Shaping a nanobody against a DUF2845 protein

A tryptophan sits where a helix gives way to a loop in the target, a DUF2845 domain-containing protein from Hyphomicrobiales. The binder was a nanobody, and numbering runs sequentially along each chain rather than by an antibody scheme. All structures were modelled, and every verdict on binding is a prediction from a computed interface score, not a measurement.

Target: MLLAISAAWLGFKALRNLSRKQALTRRREELIGKYGQEVAEEILAGKVWQGMSEPQLLDSWGSPVEVGREVIRNKVKETWKYGQTGKNRFLNRVYLENGIVIGWKN

Starting nanobody: QVQLVEYGGGSVQAGGYLRLSCVASGSIGPLLYAGWYRQAPGKERELVASINNDGSTNYADSVKGRFTISRDNAKNTVYLQMNSLKPEDTAVYYCAAAFAGNFGDLYWGQGTQVTVSS

Predicted structure:
């Protein structure tokens, strides 16, 4: 009984690790299908770059905690804020203009 | 379900050293940010040291030259080497981390006590 309990717990760990690897494989295949291998690799590495689109930023960093939005003349300017550490404190800000990443500040 | 667990806290005499570890489990993406924060009783939590994805680091002025943050990506572990400890370093130390695919969420450990006696 005690050996069976220990084996069951080790089996649970192994199954959880396999499930994580399968999820990572599915994720990679989805991104390659969307953007091609080179862009998919950058997204999987959690990178941000100038010219990156909103869907790509969502795929790379996920949903922001807060989005600031301004419309000035004919431009939509957004600040996507990540990693909230306080009321108005964030680890990173990604700046977008008309849906395209133009820069960031960490 | 990302979990962060701190190790290595304890009591030491002034001038001593400790090495804190923060082990992350359950993440799907790579670590984008890790930081050590501390909170003394009655005070706000403050950043002690941080390390970004590109390896760049930041330190609070009060710990520069004494503390070193580092990371081991293969082990999903972040370290804080604390040398030349002072009674003023006494606090609960918290690990914080953010991961690719979910950088909107900053994860926190439960904290580990560091006590430095004179």
């Amino acid at each position: 009984m005690l050996l069976a309990i220990s084996a069951a717990w080790l089996g649970f760990k192994a199954l959880r690790n396999l499930s994580r690897k399968q999820a990572l494989t599915r994720r990679r295949e989805e991104l390659i299908g969307k953007y091609g291998q080179e862009v998919a690799e950058e997204i999987l590495a959690g990178k941000v770059w100038q010219g990156m689109s909103e869907p790509q930023l969502l795929d790379s960093w996920g949903s922001p905690v807060e989005v600031g939005r301004e419309v000035i003349r004919n431009k939509v300017k957004e600040t996507w804020k990540y990693g909230q550490t306080g009321k108005n404190r964030f680890l990173n800000r990604v700046y977008l203009e008309n849906g395209i990443v133009i820069g960031w500040k960490n | 379900q990302v979990q962060l667990v701190e190790y290595g806290g304890g009591s030491v005499q002034a001038g001593g050293y400790l090495r804190l570890s923060c082990v992350a489990s359950g993440s799907i993406g790579p670590l984008l940010y890790a930081g050590w924060y501390r909170q003394a009783p009655g005070k706000e939590r403050e950043l002690v040291a941080s390390i970004n994805n590109d390896g760049s680091t930041n330190y609070a002025d009060s710990v520069k030259g004494r503390f070193t943050i580092s990371r081991d990506n293969a082990k999903n572990t972040v370290y804080l080497q604390m040398n030349s400890l002072k009674p003023e370093d006494t606090a609960v130390y918290y690990c914080a981390a953010a991961f690719a695919g979910n950088f909107g969420d900053l994860y926190w450990g439960q904290g580990t006590q560091v006590t430095v006696s004179s």

Each step made swaps in the reference, the best design up to that point. Initially that was the starting nanobody, which could not be placed on the target with confidence.

The first step paired Y33Q in CDR1 with F103Y in CDR3, and it ranked worse. One swap traded an aromatic ring for an amide, and the other added a hydroxyl to a ring. Neither design had a reliable placement, so contacts could not explain the drop.

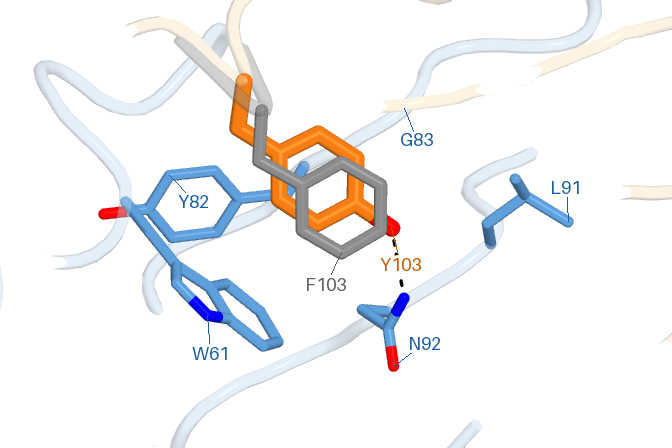
F103Y near target W61, Y82 and N92, with the old side chain gray, the new one orange and target residues blue, as in all close-ups. Only one of the repeated predictions is pictured each time, with dashes for its possible hydrogen bonds; the text counts only contacts that most of the models share.

I28E in CDR1 with L106H in CDR3 was inferior by the score. Both replaced greasy side chains with polar ones, which are costlier to bury, but the binding mode stayed uncertain.

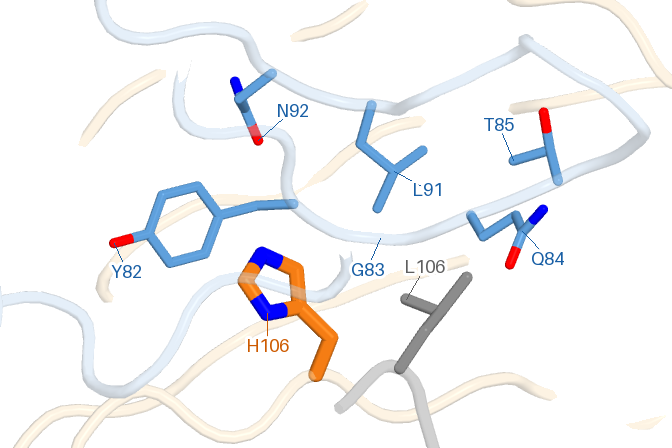
L106H beside target Y82, G83, Q84 and L91.

Next came N53Y in CDR2 and F103L, which ranked worse. The binder gained a ring in one loop and lost one in another, without settling on the target.

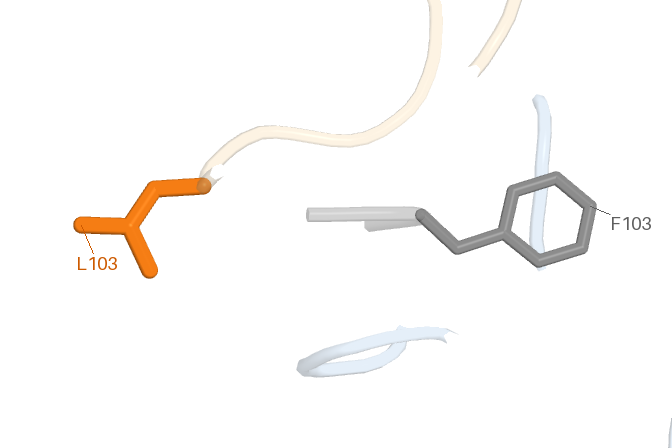
F103L, with the old binder laid onto the new pose and no target residue close enough to draw.

G101Q and L106W together also ranked below the start. Both added bulk to CDR3, yet no trustworthy interface emerged.

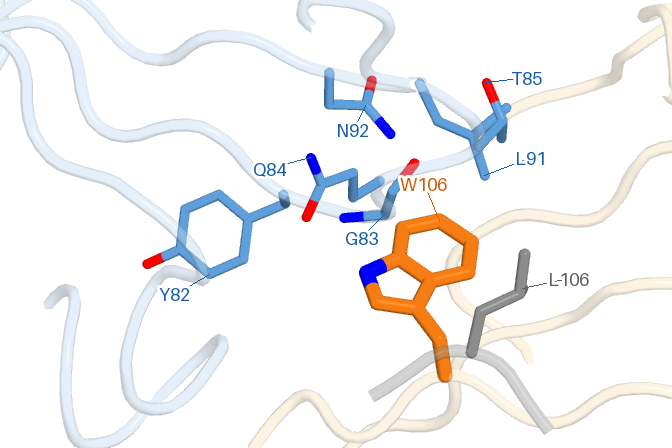
L106W beside target Y82, G83, T85 and L91.

With N102R and L106E, the design was again inferior. These put opposite charges into CDR3, but the model was too uncertain to assign partners to either.

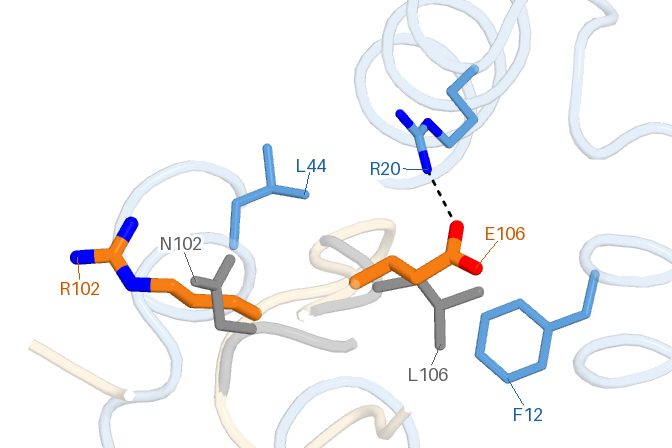
L106E and N102R with target F12, R20 and L44, the old binder laid onto the new pose.

F103D with G104A ranked worse too. An acid replaced a ring and the neighboring glycine gained a methyl group, with no dependable contacts to interpret. The start remained the reference.

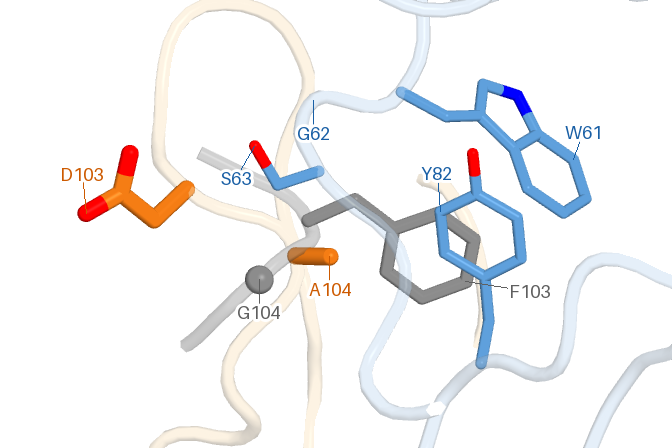
F103D and G104A near target W61, G62, S63 and Y82, the old binder laid onto the new pose.

P30V and Y33W, both in CDR1, ranked better and became the reference. The nanobody now had a confident placement, with V30 against target A45 and W33 against target L91. Valine suits a small nonpolar patch, and tryptophan offers leucine a broad face. Removing proline may also have freed the loop, though the swaps could not be credited separately. In this model, binder F103 lay among target W61, Y82, G83, L91 and N92, with backbone hydrogen bonds to W61 and G83.

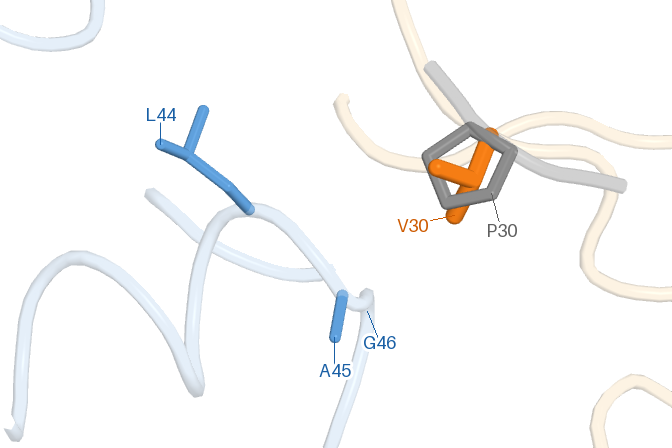
P30V beside target L44, A45 and G46.

G101T with G104Y in CDR3 was far inferior by the score, and the placement became unreliable. Binder G101 had made a backbone hydrogen bond with target S60, while G104 had only grazed target W61, S63, V65 and Y82. A branched threonine might have strained the backbone, or tyrosine might have found no room where glycine had been.

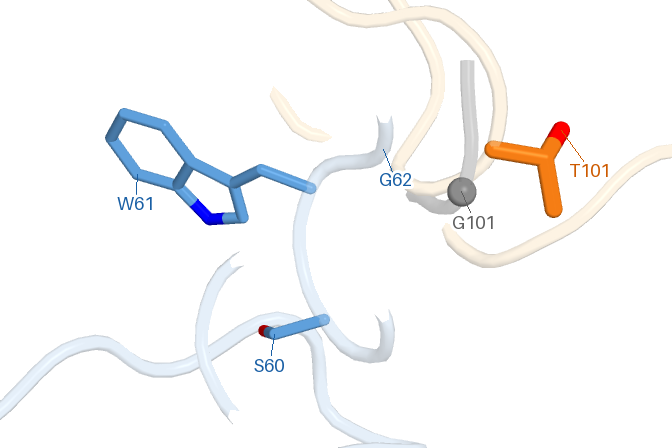
G101T near target S60, W61 and G62, the variant laid onto the earlier design's pose.

F103K and G104R ranked far worse, again leaving no clear binding mode. The ring of binder F103 had rested against the aromatic and aliphatic patch of target W61, Y82 and L91. Two long, positively charged side chains were probably a poor match for that surface.

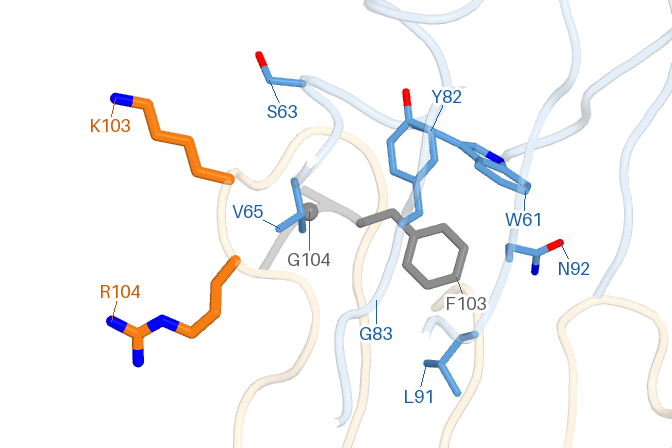
F103K and G104R among target W61, Y82, L91 and N92, the variant laid onto the earlier design's pose.

The CDR3 pair G101M and D105N proved superior and was carried forward. M101 kept the backbone hydrogen bond with target S60 and added contact with target R27, whose hydrocarbon stem can accommodate a flexible methionine. Position 105 had no persistent target contact before or after. The added packing is a plausible explanation, although removing the negative charge may have mattered too.

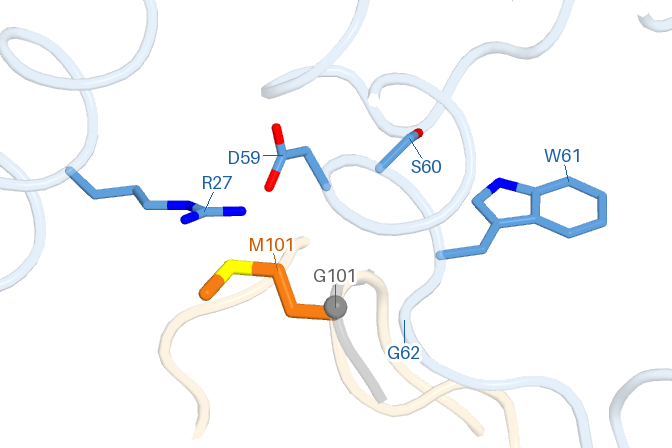
G101M beside target R27, S60 and W61.

Reverting two positions with W33Y and M101G ranked worse. Y33 still lay against target L91 and G101 still bonded to target S60, but the contact with R27 was gone. That fitted a useful role for methionine, without separating it from the effect of a smaller ring at 33.

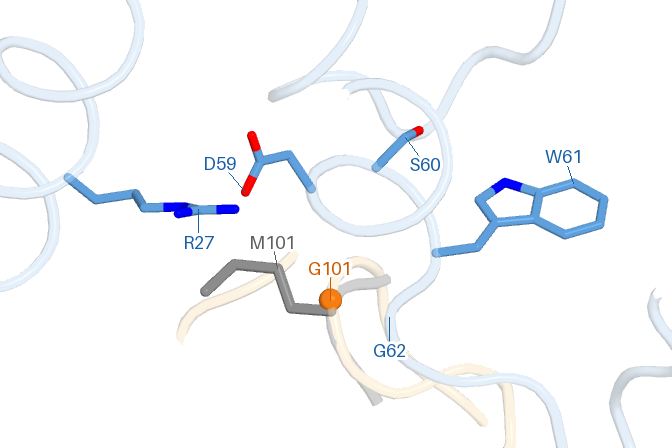
M101G beside target R27, S60 and W61.

V30D in CDR1 and A100G in CDR3 made a far inferior design that could no longer be placed reliably. Binder V30 had covered target A45, which offers a carboxylate no charged partner. A100 had only brushed target G46 and S60, but glycine there may have loosened the loop.

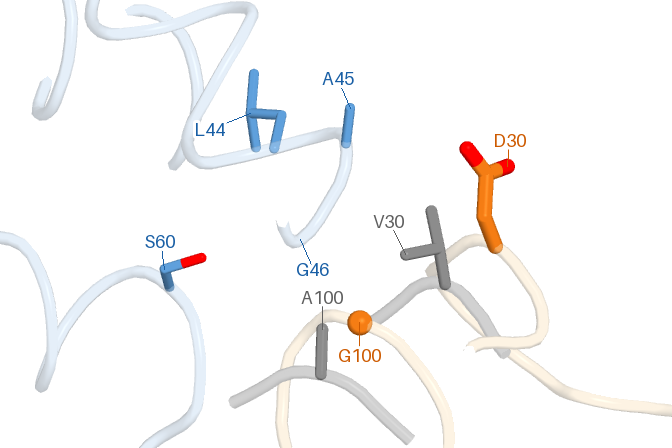
V30D and A100G near target L44, A45, G46 and S60.

The CDR1 swaps S27A and L32Y ranked far worse, with the placement again in doubt. Binder S27 had made only glancing contact with target R20, whereas L32 had nestled against target G46 and W61. A rigid tyrosine may have been too large for that spot.

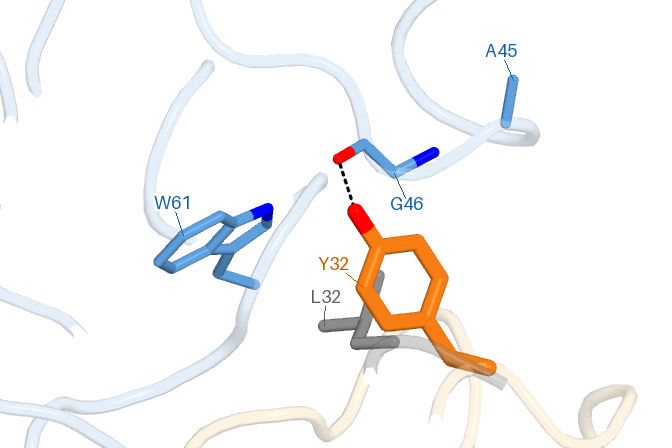
L32Y beside target A45, G46 and W61.

L32F with N53L was likewise far inferior and had no convincing placement. A ring at 32 had again accompanied a large drop, suggesting crowding even without the hydroxyl. However, binder N53 in CDR2 had hydrogen-bonded to the backbone of target A45, which a leucine side chain cannot do, so either swap could have been responsible.

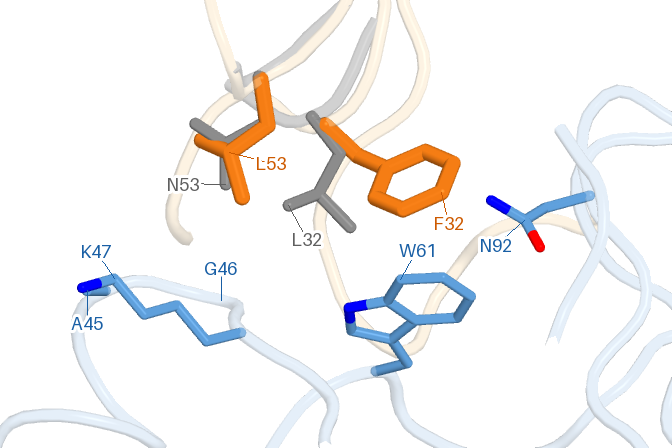
L32F and N53L near target A45, G46 and W61, the variant laid onto the earlier design's pose.

For M101N and N102L, the ranking was far worse. N101 retained both the contact with target R27 and the backbone bond with S60. L102, though, lost the backbone hydrogen bond that N102 had made with target W61 and now hardly reached it. Asparagine may have supported a local loop shape that leucine did not, although the shorter, polar residue at 101 could also have contributed.

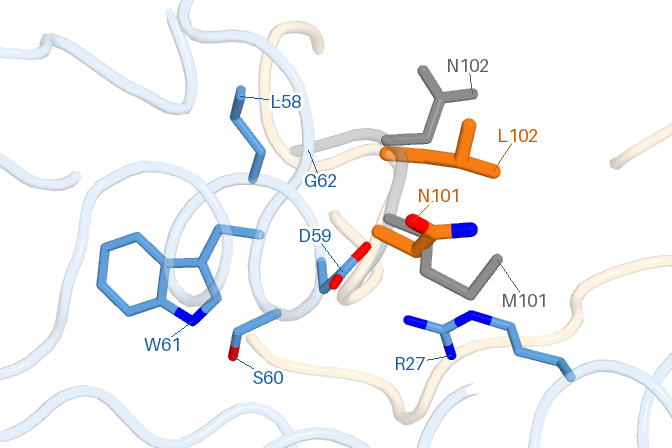
M101N and N102L along target R27, S60, W61 and G62.

I28M and V30R in CDR1 also fell far below the reference. M28 kept the contact with target L24 and added A23, while R30 still lay against A45. The contacts did not explain the drop. Since aspartate at 30 had also appeared in a much poorer design, charge of either sign may be unwelcome there.

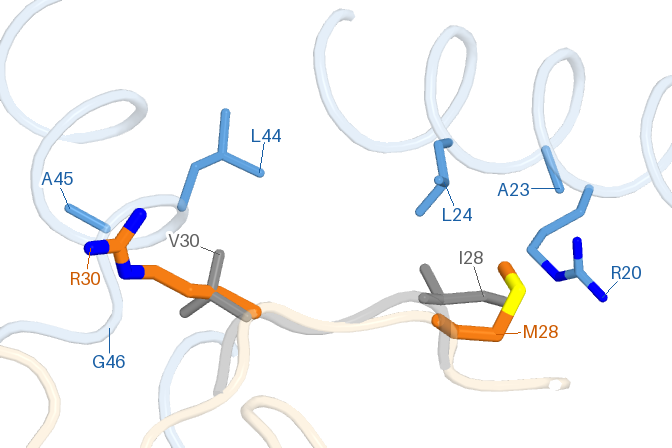
I28M and V30R near target A23, L24 and A45.

A98G with F103Y in CDR3 ranked better and became the reference. Position 98 had no lasting target contact in either form. Y103 kept the backbone bonds with target W61 and G83 and the packing against W61, Y82, G83 and N92, and it added a hydrogen bond to N92. It gave up target L91, while binder L106 newly settled against L91 and G83. The hydroxyl plausibly suited the polar rim of this patch, and glycine may have let the loop adjust. F103Y had ranked worse alongside Y33Q in the starting nanobody, so its value could not be judged apart from its context.

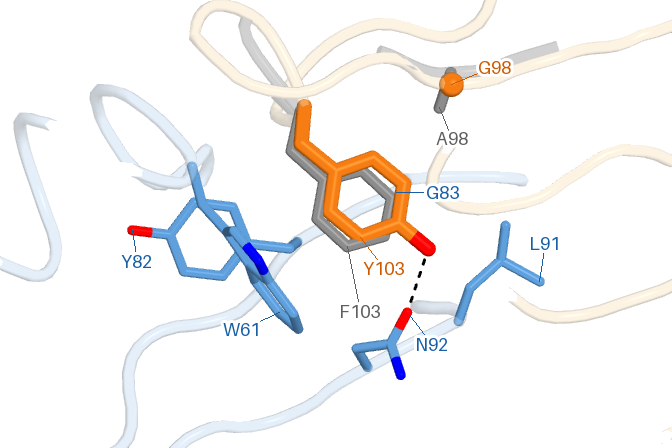
F103Y and A98G, with target W61, Y82, G83, L91 and N92.

That design was the best overall. It carried P30V, Y33W, A98G, G101M, F103Y and D105N, had a confidently predicted interface, and ranked far better than the start.

Final nanobody: QVQLVEYGGGSVQAGGYLRLSCVASGSIGVLLWAGWYRQAPGKERELVASINNDGSTNYADSVKGRFTISRDNAKNTVYLQMNSLKPEDTAVYYCAAGFAMNYGNLYWGQGTQVTVSS

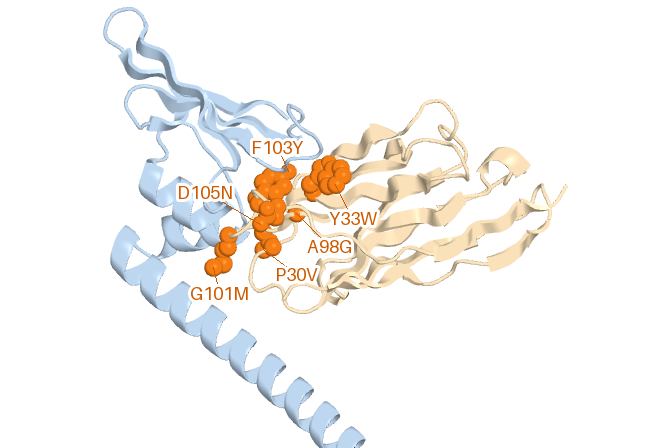
The final complex, with the target pale blue, the binder pale orange and side chains that differ from the start as orange spheres.

The predictions favored a binder whose CDR3 residues 101 to 103 made backbone hydrogen bonds with target S60, W61 and G83. They favored methionine at 101 against target R27, asparagine at 102, and an aromatic ring at 103 against target W61 and Y82, with tyrosine also bonding to N92. Around that core, the preferred binder residues were valine at 30 on target A45, leucine at 32 against G46 and W61, tryptophan at 33 and leucine at 106 on L91, and asparagine at 53 for the A45 backbone. Because the swaps came in pairs, these preferences remain inferences. On the same footing, the predictions argued against charge at 30 or 103, rings at 32, bulk at 104, and leucine in place of asparagine at 53 or 102.